# Side-chain swaps in a minibinder against an IclR-family regulator

The target is an IclR-family transcriptional regulator from Microbacteriaceae, or possibly one domain of it. Its site combines two helical stretches with neighboring loops, and the binder is an 84-residue, three-helix protein. All structures and binding outcomes here are computed, not measured.

Target sequence: MATPDPRQRLEILDKANAVVTALEGGELTASEIAERLDEPVSSVYRLIRTLLQLDWVMHGSTRGAYRLGLRMLAAGSAFFDTLDMRALFSPILMGMRDRTMLTVYLCLPSGLNATCIERLAGHGVRSLDMTLGSSMPLVSGGAPVAILAAMPDRETSEVLRRLDPPPEHRRLVESKIAAYRERGFVTTDGDVTRGVGGVAVPIFDHHGRVVAGLSVGGLRDDVIGREDLVEMVIGAGRECSELLGWAPEPDGVPAHEAQRGSARG

Starting binder: DDDDERRRERRRLLRRFTRLFFRQVRRFERLGGDDEEDDARRPALERQFRRAQIAYLHSGDPAAQAALRLLIFLMAALAARRAR

The predicted pose of the binder on its target:
């Protein structure tokens, strides 16, 4: 009974992952996949044959093209069904969408990125900022930057160091972090999508650690300068945090202020 | 209108139960200890509490409400045991 070389097994999985990753943007032919992976086309066909059998990949809409298979849909759906946070916050998120008619986003940090785990569509705007399941670096957008800003200073600095954004972008993010620490929310104004504004806040667990970001987005004129919207988003973030067991100091000190105070003393 | 009032009351009560439960979780965590069974019990109670929160929030089920109360008591008992 011969077993494969451990390095060979890891290599095959890395290549399978690369195929899946390449197909996340749309359908590709085997030749296009081979080019992206820097692999011989024959090797790609062998991978695809197995991936087709596993339903990780399926034939595309045109001859010779491939796309992500229905196994990926099933896996993603099962994953989303186990997200207690999504189910717990649902009435708060739906209430915000219904009252504002803006798009509501819930994001979780994942490494150096934030992944959208809930998106409730509003009116009048194509959703170009984030789609369900998509990821964005923590230095971009509203909810990701709110998560970044609410981390302890050491972790915020480490994320900035690892992502190493261009100097102008770094300065913009740092100004948003400072604004968050002063005012308790993050704003965006064309940061991701021209003409689209947003308001975002972090969500904290019972240890006071940021575990998610919540945002609303829509046409710039429906978002920017609206103090009522800001108050609503801050209130929703607080409600979500309270459902996770977050408790302000006696007298209701906001989590972002409490976490900063804790870090200093 | 009556449905809206019931939902608002559920949310208020759920926030109160959650505050009570996590007060005991924080007490347990602050006390420290090296009992492996107790350390495993706390996350299990948290998972059960989360599931009861979701069930109560979405349906108002009296059984879920009773579960929330029981879990608050069980977490308090666990924290009290650690205090010894």
């Amino acid at each position: 009974m011969a077993t494969p070389d451990p390095r060979q097994r890891l290599e095959i999985l890395d290549k399978a992952n690369a195929v899946v990753t390449a197909l996340e943007g749309g359908e590709l032919t085997a030749s296009e996949i081979a080019e992206r992976l820097d692999e011989p086309v024959s090797s790609v066909y062998r991978l695809i044959r197995t991936l087709l059998q596993l339903d990780w990949v399926m034939h595309g809409s045109t001859r010779g093209a491939y796309r992500l298979g229905l196994r990926m849909l099933a896996a993603g759906s099962a994953f989303f069904d186990t997200l207690d946070m999504r189910a717990l916050f649902s009435p708060i998120l739906m209430g915000m969408r219904d009252r504002t008619m803006l798009t509501v986003y819930l994001c979780l940090p994942s490494g150096l990125n934030a992944t959208c785990i809930e998106r409730l569509a509003g009116h009048g705007v194509r959703s170009l900022d984030m789609t369900l399941g998509s990821s964005m670096p923590l230095v971009s957008g509203g909810a990701p930057v709110a998560i970044l800003a609410a981390m302890p200073d050491r972790e915020t600095s480490e994320v900035l160091r690892r992502l190493d954004p261009p100097p102008e972008h770094r300065r913009l993010v740092e100004s948003k972090i400072a604004a968050y620490r002063e005012r308790g929310f993050v704003t965006t104004d064309g940061d991701v999508t021209r003409g689209v504004g947003g308001v975002a806040v972090p969500i904290f667990d019972h240890h006071g650690r940021v575990v998610a970001g919540l945002s609303v987005g829509g046409l710039r004129d429906d978002v920017i300068g609206r103090e009522d919207l800001v108050e609503m988003v801050i209130g929703a973030g607080r409600e979500c945090s309270e459902l996770l067991g977050w408790a302000p100091e006696p007298d209701g000190v906001p989590a972002h202020e409490a976490q900063r105070g804790s870090a200093r003393g | 209108d009556d449905d809206d009032e019931r939902r608002r009351e559920r949310r208020r009560l759920l926030r109160r139960f959650t505050r009570l439960f996590f007060r005991q979780v924080r007490r347990f965590e602050r006390l420290g200890g090296d009992d492996e069974e107790d350390d495993a019990r706390r996350p299990a109670l948290e998972r059960q509490f989360r599931r009861a929160q979701i069930a109560y929030l979405h349906s108002g089920d009296p059984a879920a409400q009773a579960a929330l109360r029981l879990l608050i008591f069980l977490m308090a008992a666990l924290a009290a045991r650690r205090a010894r």

On the binder's first helix, Arg11 forms a salt bridge with target Glu239, while Leu14 and Thr18 rest on Leu243. Further along, Phe22, Val25, Arg26 and Glu29 meet the target loops around His206 and Gly245. On the second helix, Arg50, Gln53, Ile54, Leu57 and His58 line the target stretch from Asp84 to Pro91.

Each candidate is built from and compared with the reference, the best design so far.

## 1. F22H, V25A and E46D

Carrying F22H, V25A and E46D, the binder is predicted to bind far worse than the reference. Binder Phe22 originally nestles against target His206, Leu244 and Gly245, while Val25 touches His206 and Glu46 only grazes it. The candidate has no reliable modelled placement. Lost nonpolar contact is a plausible cause, but no single swap can be blamed.

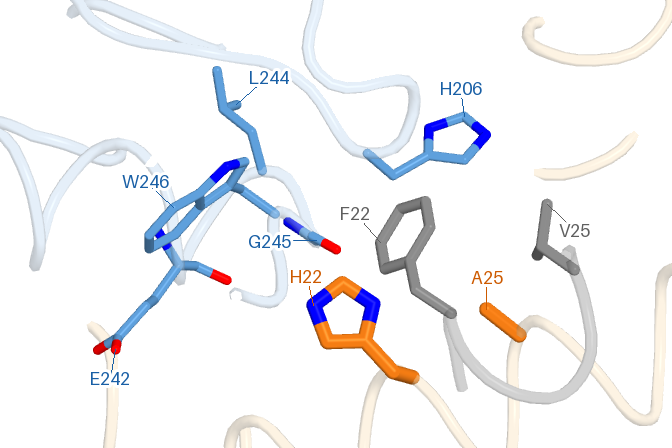
F22H and V25A overlaid on the reference pose, with old side chains gray, new ones orange, and target residues including His206, Leu244 and Gly245 blue. Dashes in these pictures mark polar contacts in a single prediction; the text counts only contacts that most of the models share.

## 2. T18V and R51T

The T18V and R51T candidate's predicted grip is about as tight as before, so the reference stays. Valine, similar in shape to threonine, keeps the contact with target Leu243, suggesting that the hydroxyl is dispensable. Binder position 51 has no stable contact either way. Elsewhere, binder Arg30 gains a salt bridge to target Asp251, and Leu14 loses its contact with Leu243.

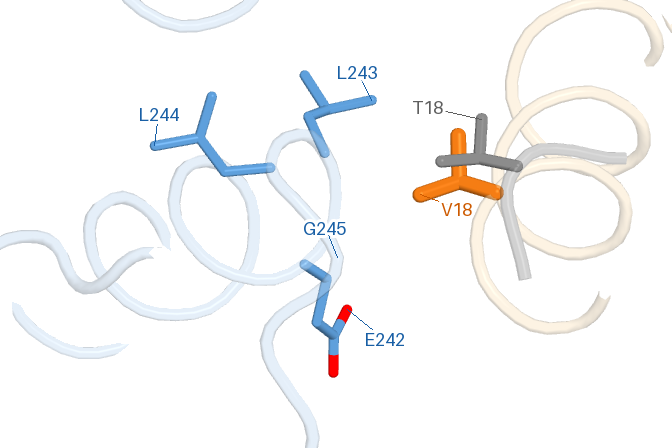
T18V beside target Glu242, Leu243, Leu244 and Gly245.

## 3. R15K, R51D and Q53G

With R15K, R51D and Q53G, the modelled association is far weaker than in the reference, and the binder's position becomes uncertain. Binder Arg15 only brushes the target at this stage, and Arg51 has no lasting contact. Gln53, however, lies against target Leu88 and hydrogen-bonds to the Leu243 backbone. Glycine removes that side chain and tends to destabilize helices, making Q53G the likeliest cause.

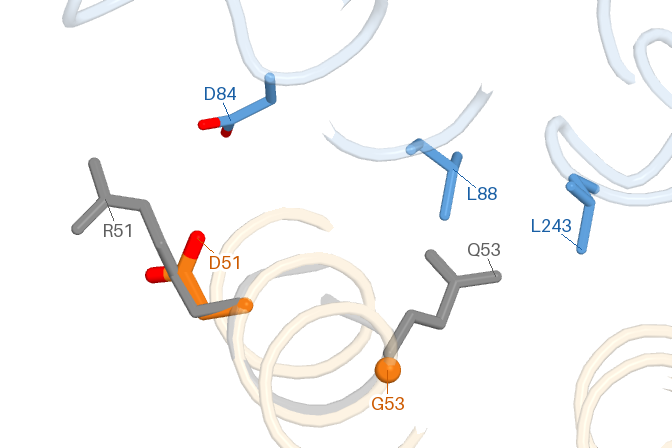
R51D and Q53G overlaid on the reference pose near target Asp84, Leu88 and Leu243.

## 4. T18F and E46Q

Introducing T18F and E46Q greatly weakens predicted binding. No dependable complex emerges. Binder Thr18 sits directly against target Leu243, where an aromatic ring may not fit, although the swap at position 46, near target His206, could also contribute.

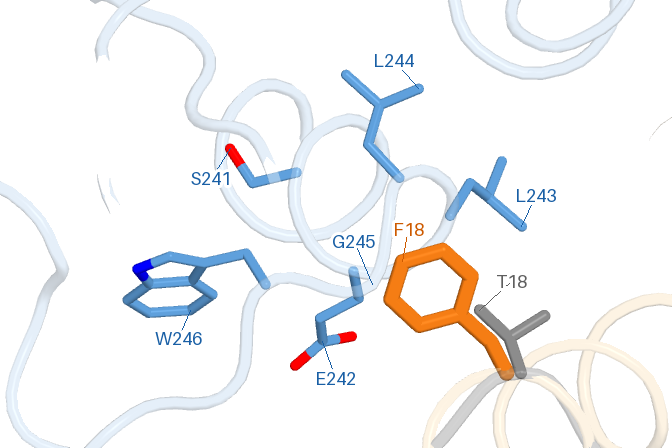
T18F overlaid on the reference pose beside target Ser241 through Trp246.

## 5. T18I and E29D

For T18I and E29D, the computed verdict is worse binding, again without a well-defined placement. Binder Glu29 hydrogen-bonds to target His206 and His207, and the shorter aspartate may not reach them. Isoleucine may also crowd target Leu243 where the smaller valine fits. The starting design remains the reference.

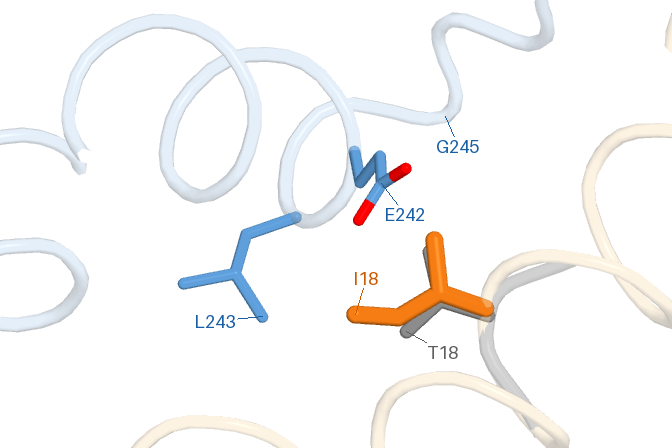
T18I overlaid on the reference pose near target Glu242, Leu243 and Gly245.

## 6. L20R and L57M

Carrying L20R and L57M, the binder is predicted to bind far better and becomes the reference. Binder Leu57 touches target Pro91, whereas Met57 reaches both Pro91 and Ile92. Its longer, flexible side chain plausibly covers this nonpolar patch more fully. Position 20 makes no persistent contact in either form, but its share of the gain is not isolated.

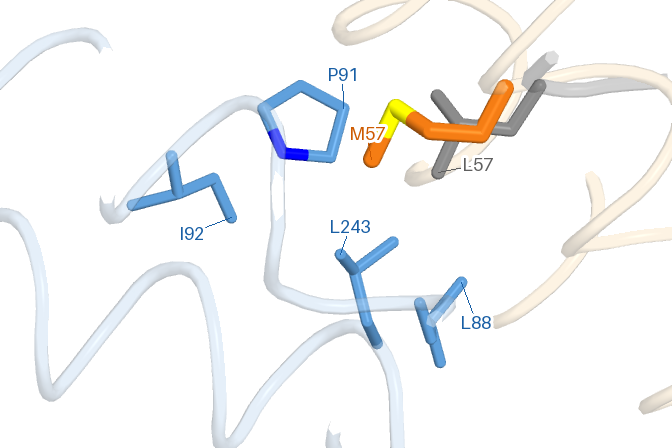
L57M among target Leu88, Pro91, Ile92 and Leu243.

## 7. R15N and R50K

The R15N and R50K candidate's modelled grip is much looser than before. In the current reference, binder Arg15 forms salt bridges with target Glu239 and Glu242; the shorter, neutral Asn15 offers only a hydrogen bond to Glu242. Binder Lys50 retains both the positive charge and the contact with target Asp84, so the lost charge pairing at position 15 is the more likely explanation.

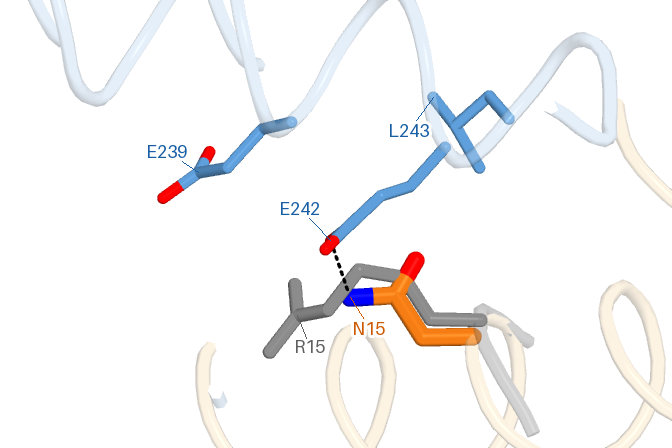
R15N beside target Glu239, Glu242 and Leu243.

## 8. A66R and L74S

With A66R and L74S, the association is predicted to be stronger than in the reference, and both swaps carry forward. They lie on the binder's third helix and make no stable target contact before or after. The contacts do not explain this gain.

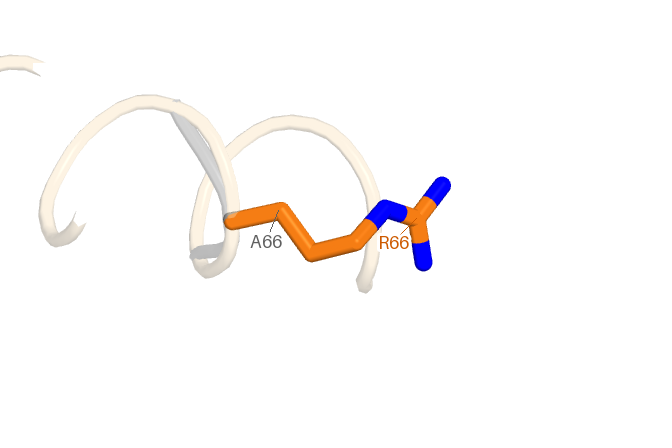
A66R, with no target residue close enough to draw.

## 9. F22Y and Q53M

Introducing F22Y and Q53M weakens predicted binding. Binder Tyr22 keeps the ring's contacts with target His206, Leu244 and Gly245. Met53 touches target Leu88 and Leu243 but cannot donate glutamine's hydrogen bond to the backbone. That loss may explain the decline, though a cost from the tyrosine hydroxyl cannot be excluded.

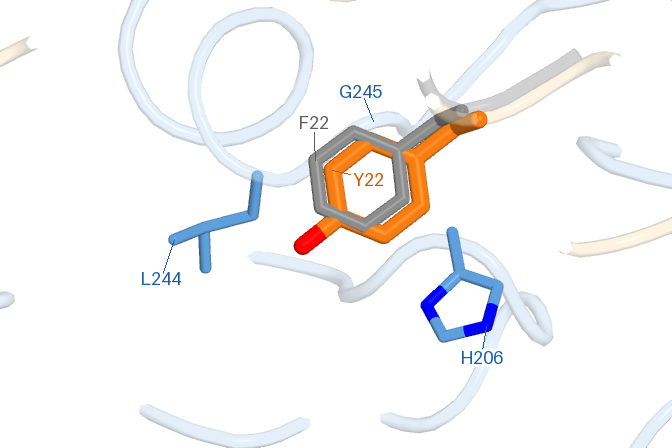
F22Y against target His206, Leu244 and Gly245.

## 10. R26Y and Q53F

For R26Y and Q53F, the computed verdict is much worse binding, with no trustworthy bound arrangement. Both original binder residues hydrogen-bond to the target backbone, Arg26 at Gly245 and Gln53 at Leu243. Bulky, rigid rings probably cannot reproduce these polar links.

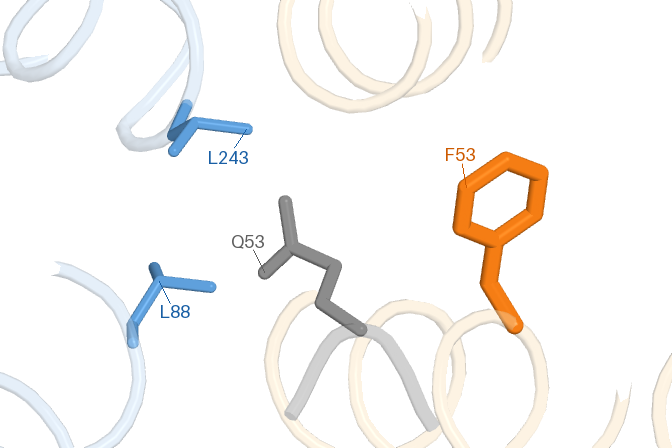
Q53F overlaid on the reference pose near target Leu88 and Leu243.

## 11. R50V and I54F

Carrying R50V and I54F, the binder is expected to bind far worse than the reference and cannot be placed reliably. Binder Arg50 lies along target Asp84 and Leu88, and Ile54 fits against Asp84, Ala87 and Leu88. Valine gives up reach and a positive charge near the aspartate, while phenylalanine may be too large for its spot.

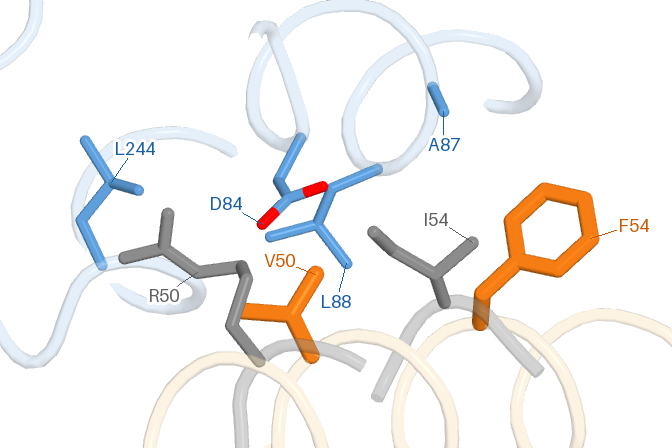
I54F and R50V with target Asp84, Ala87, Leu88 and Leu244.

## 12. E29K and Q53N

The E29K and Q53N candidate's predicted grip is far looser than before, and its new contacts are uncertain. Lysine reverses the binder's charge facing target His206 and His207. Asparagine keeps the amide of Gln53 but may be too short to reach the target's Leu243 backbone. Either could account for the loss.

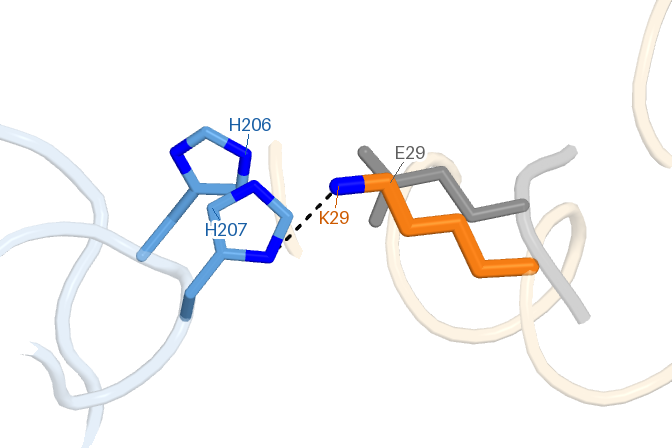
E29K beside target His206 and His207.

## 13. D1G, R10I and E46M

With D1G, R10I and E46M, the modelled association is stronger, and this candidate becomes the reference. Binder Glu46 only skims target His206, whereas Met46 settles against it. A flexible nonpolar side chain may suit the histidine ring better. Positions 1 and 10 have no lasting target contact, but indirect contributions remain possible.

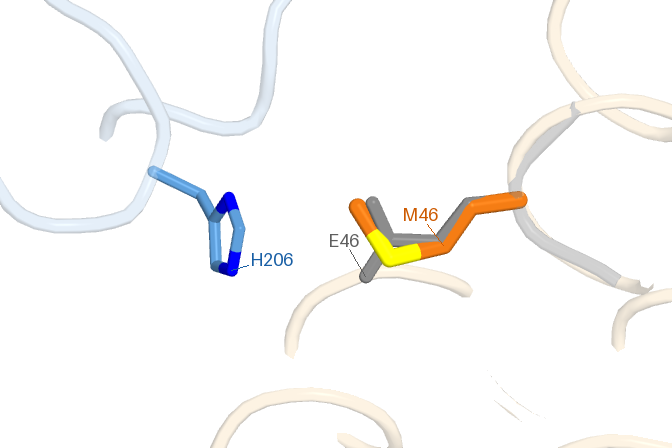
E46M beside target His206.

## 14. R27A and Q65K

Introducing R27A and Q65K leaves predicted binding essentially unchanged, and neither is kept. These binder positions, on the first and third helices, make no sustained target contact in either form.

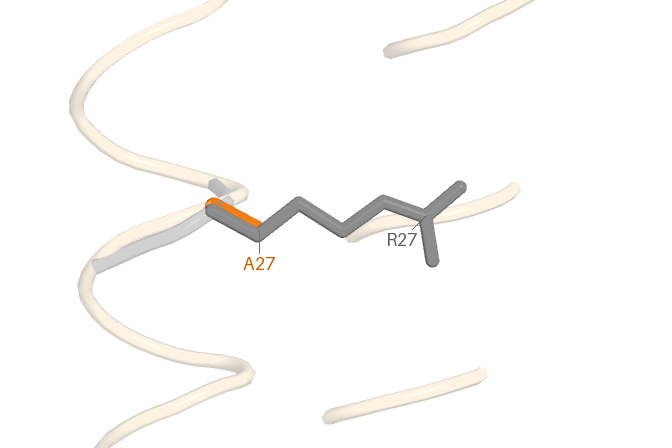
R27A, with no target residue near enough to show.

## 15. Q65K and F73V

For Q65K and F73V, the computed verdict is little change, so the reference stands. Neither third-helix position engages the target consistently, before or after the swaps.

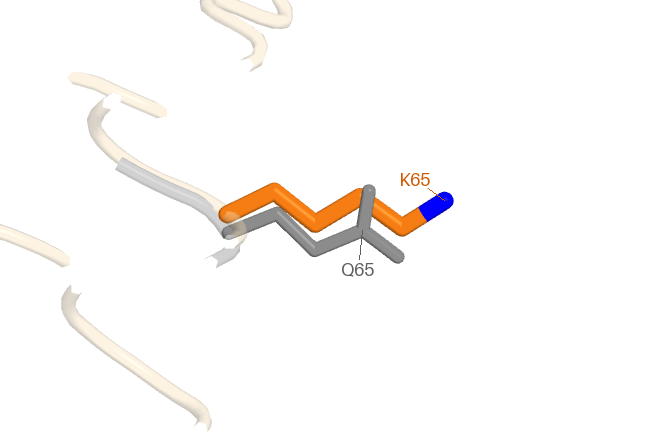
Q65K, with no target residue within drawing range.

## 16. E9R and R41E

Carrying E9R and R41E, the binder is predicted to bind much like the reference, which is retained. These opposite charge reversals, on the first and second helices, preserve net charge and involve no stable target contact.

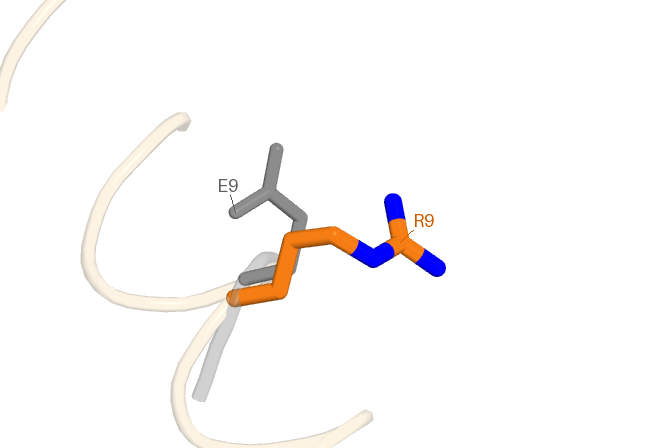
E9R, with no target residue close enough to appear.

## Final design

Candidate 13 is the best overall, carrying D1G, R10I, L20R, E46M, L57M, A66R and L74S. It is predicted to bind far better than the starting design, and its interface is modelled with confidence.

Final binder: GDDDERRREIRRLLRRFTRRFFRQVRRFERLGGDDEEDDARRPALMRQFRRAQIAYMHSGDPAAQRALRLLIFSMAALAARRAR

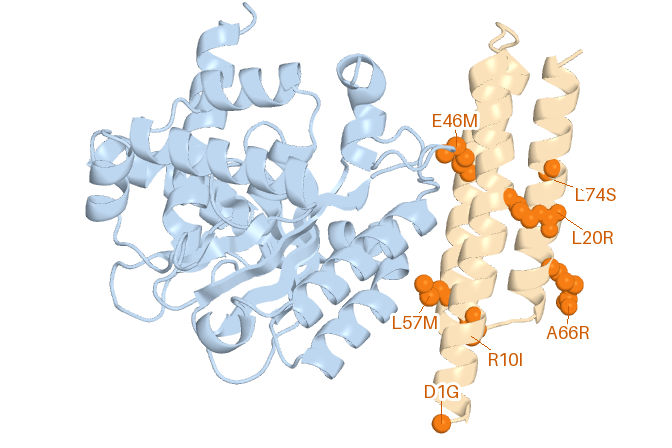
The whole final complex, with the target pale blue, the binder pale orange and side chains that differ from the start as orange spheres.

## What the target favors

On the binder's first helix, the predictions favor arginines at 11 and 15 opposite target Glu239 and Glu242, with Leu14 and a compact threonine or valine at 18 against Leu243. At the target loops, they favor a phenyl ring at binder position 22, Arg26 bonding to the Gly245 backbone, and Glu29 reaching His206 and His207.

On the second helix, they favor flexible, nonpolar methionines at 46, against target His206, and at 57, across Pro91 and Ile92. Binder Arg50, Ile54 and His58 cover the target's Asp84 to Pro91 stretch. Gln53 links the site's two helical stretches, and every candidate replacing it fares worse.

Because the swaps come in groups, these individual preferences are inferences. The predictions argue against bulk at binder positions 18 and 54, losing the charge at 15, shortening Glu29 or reversing its charge, and trading hydrogen bonds to the target backbone for nonpolar contact alone.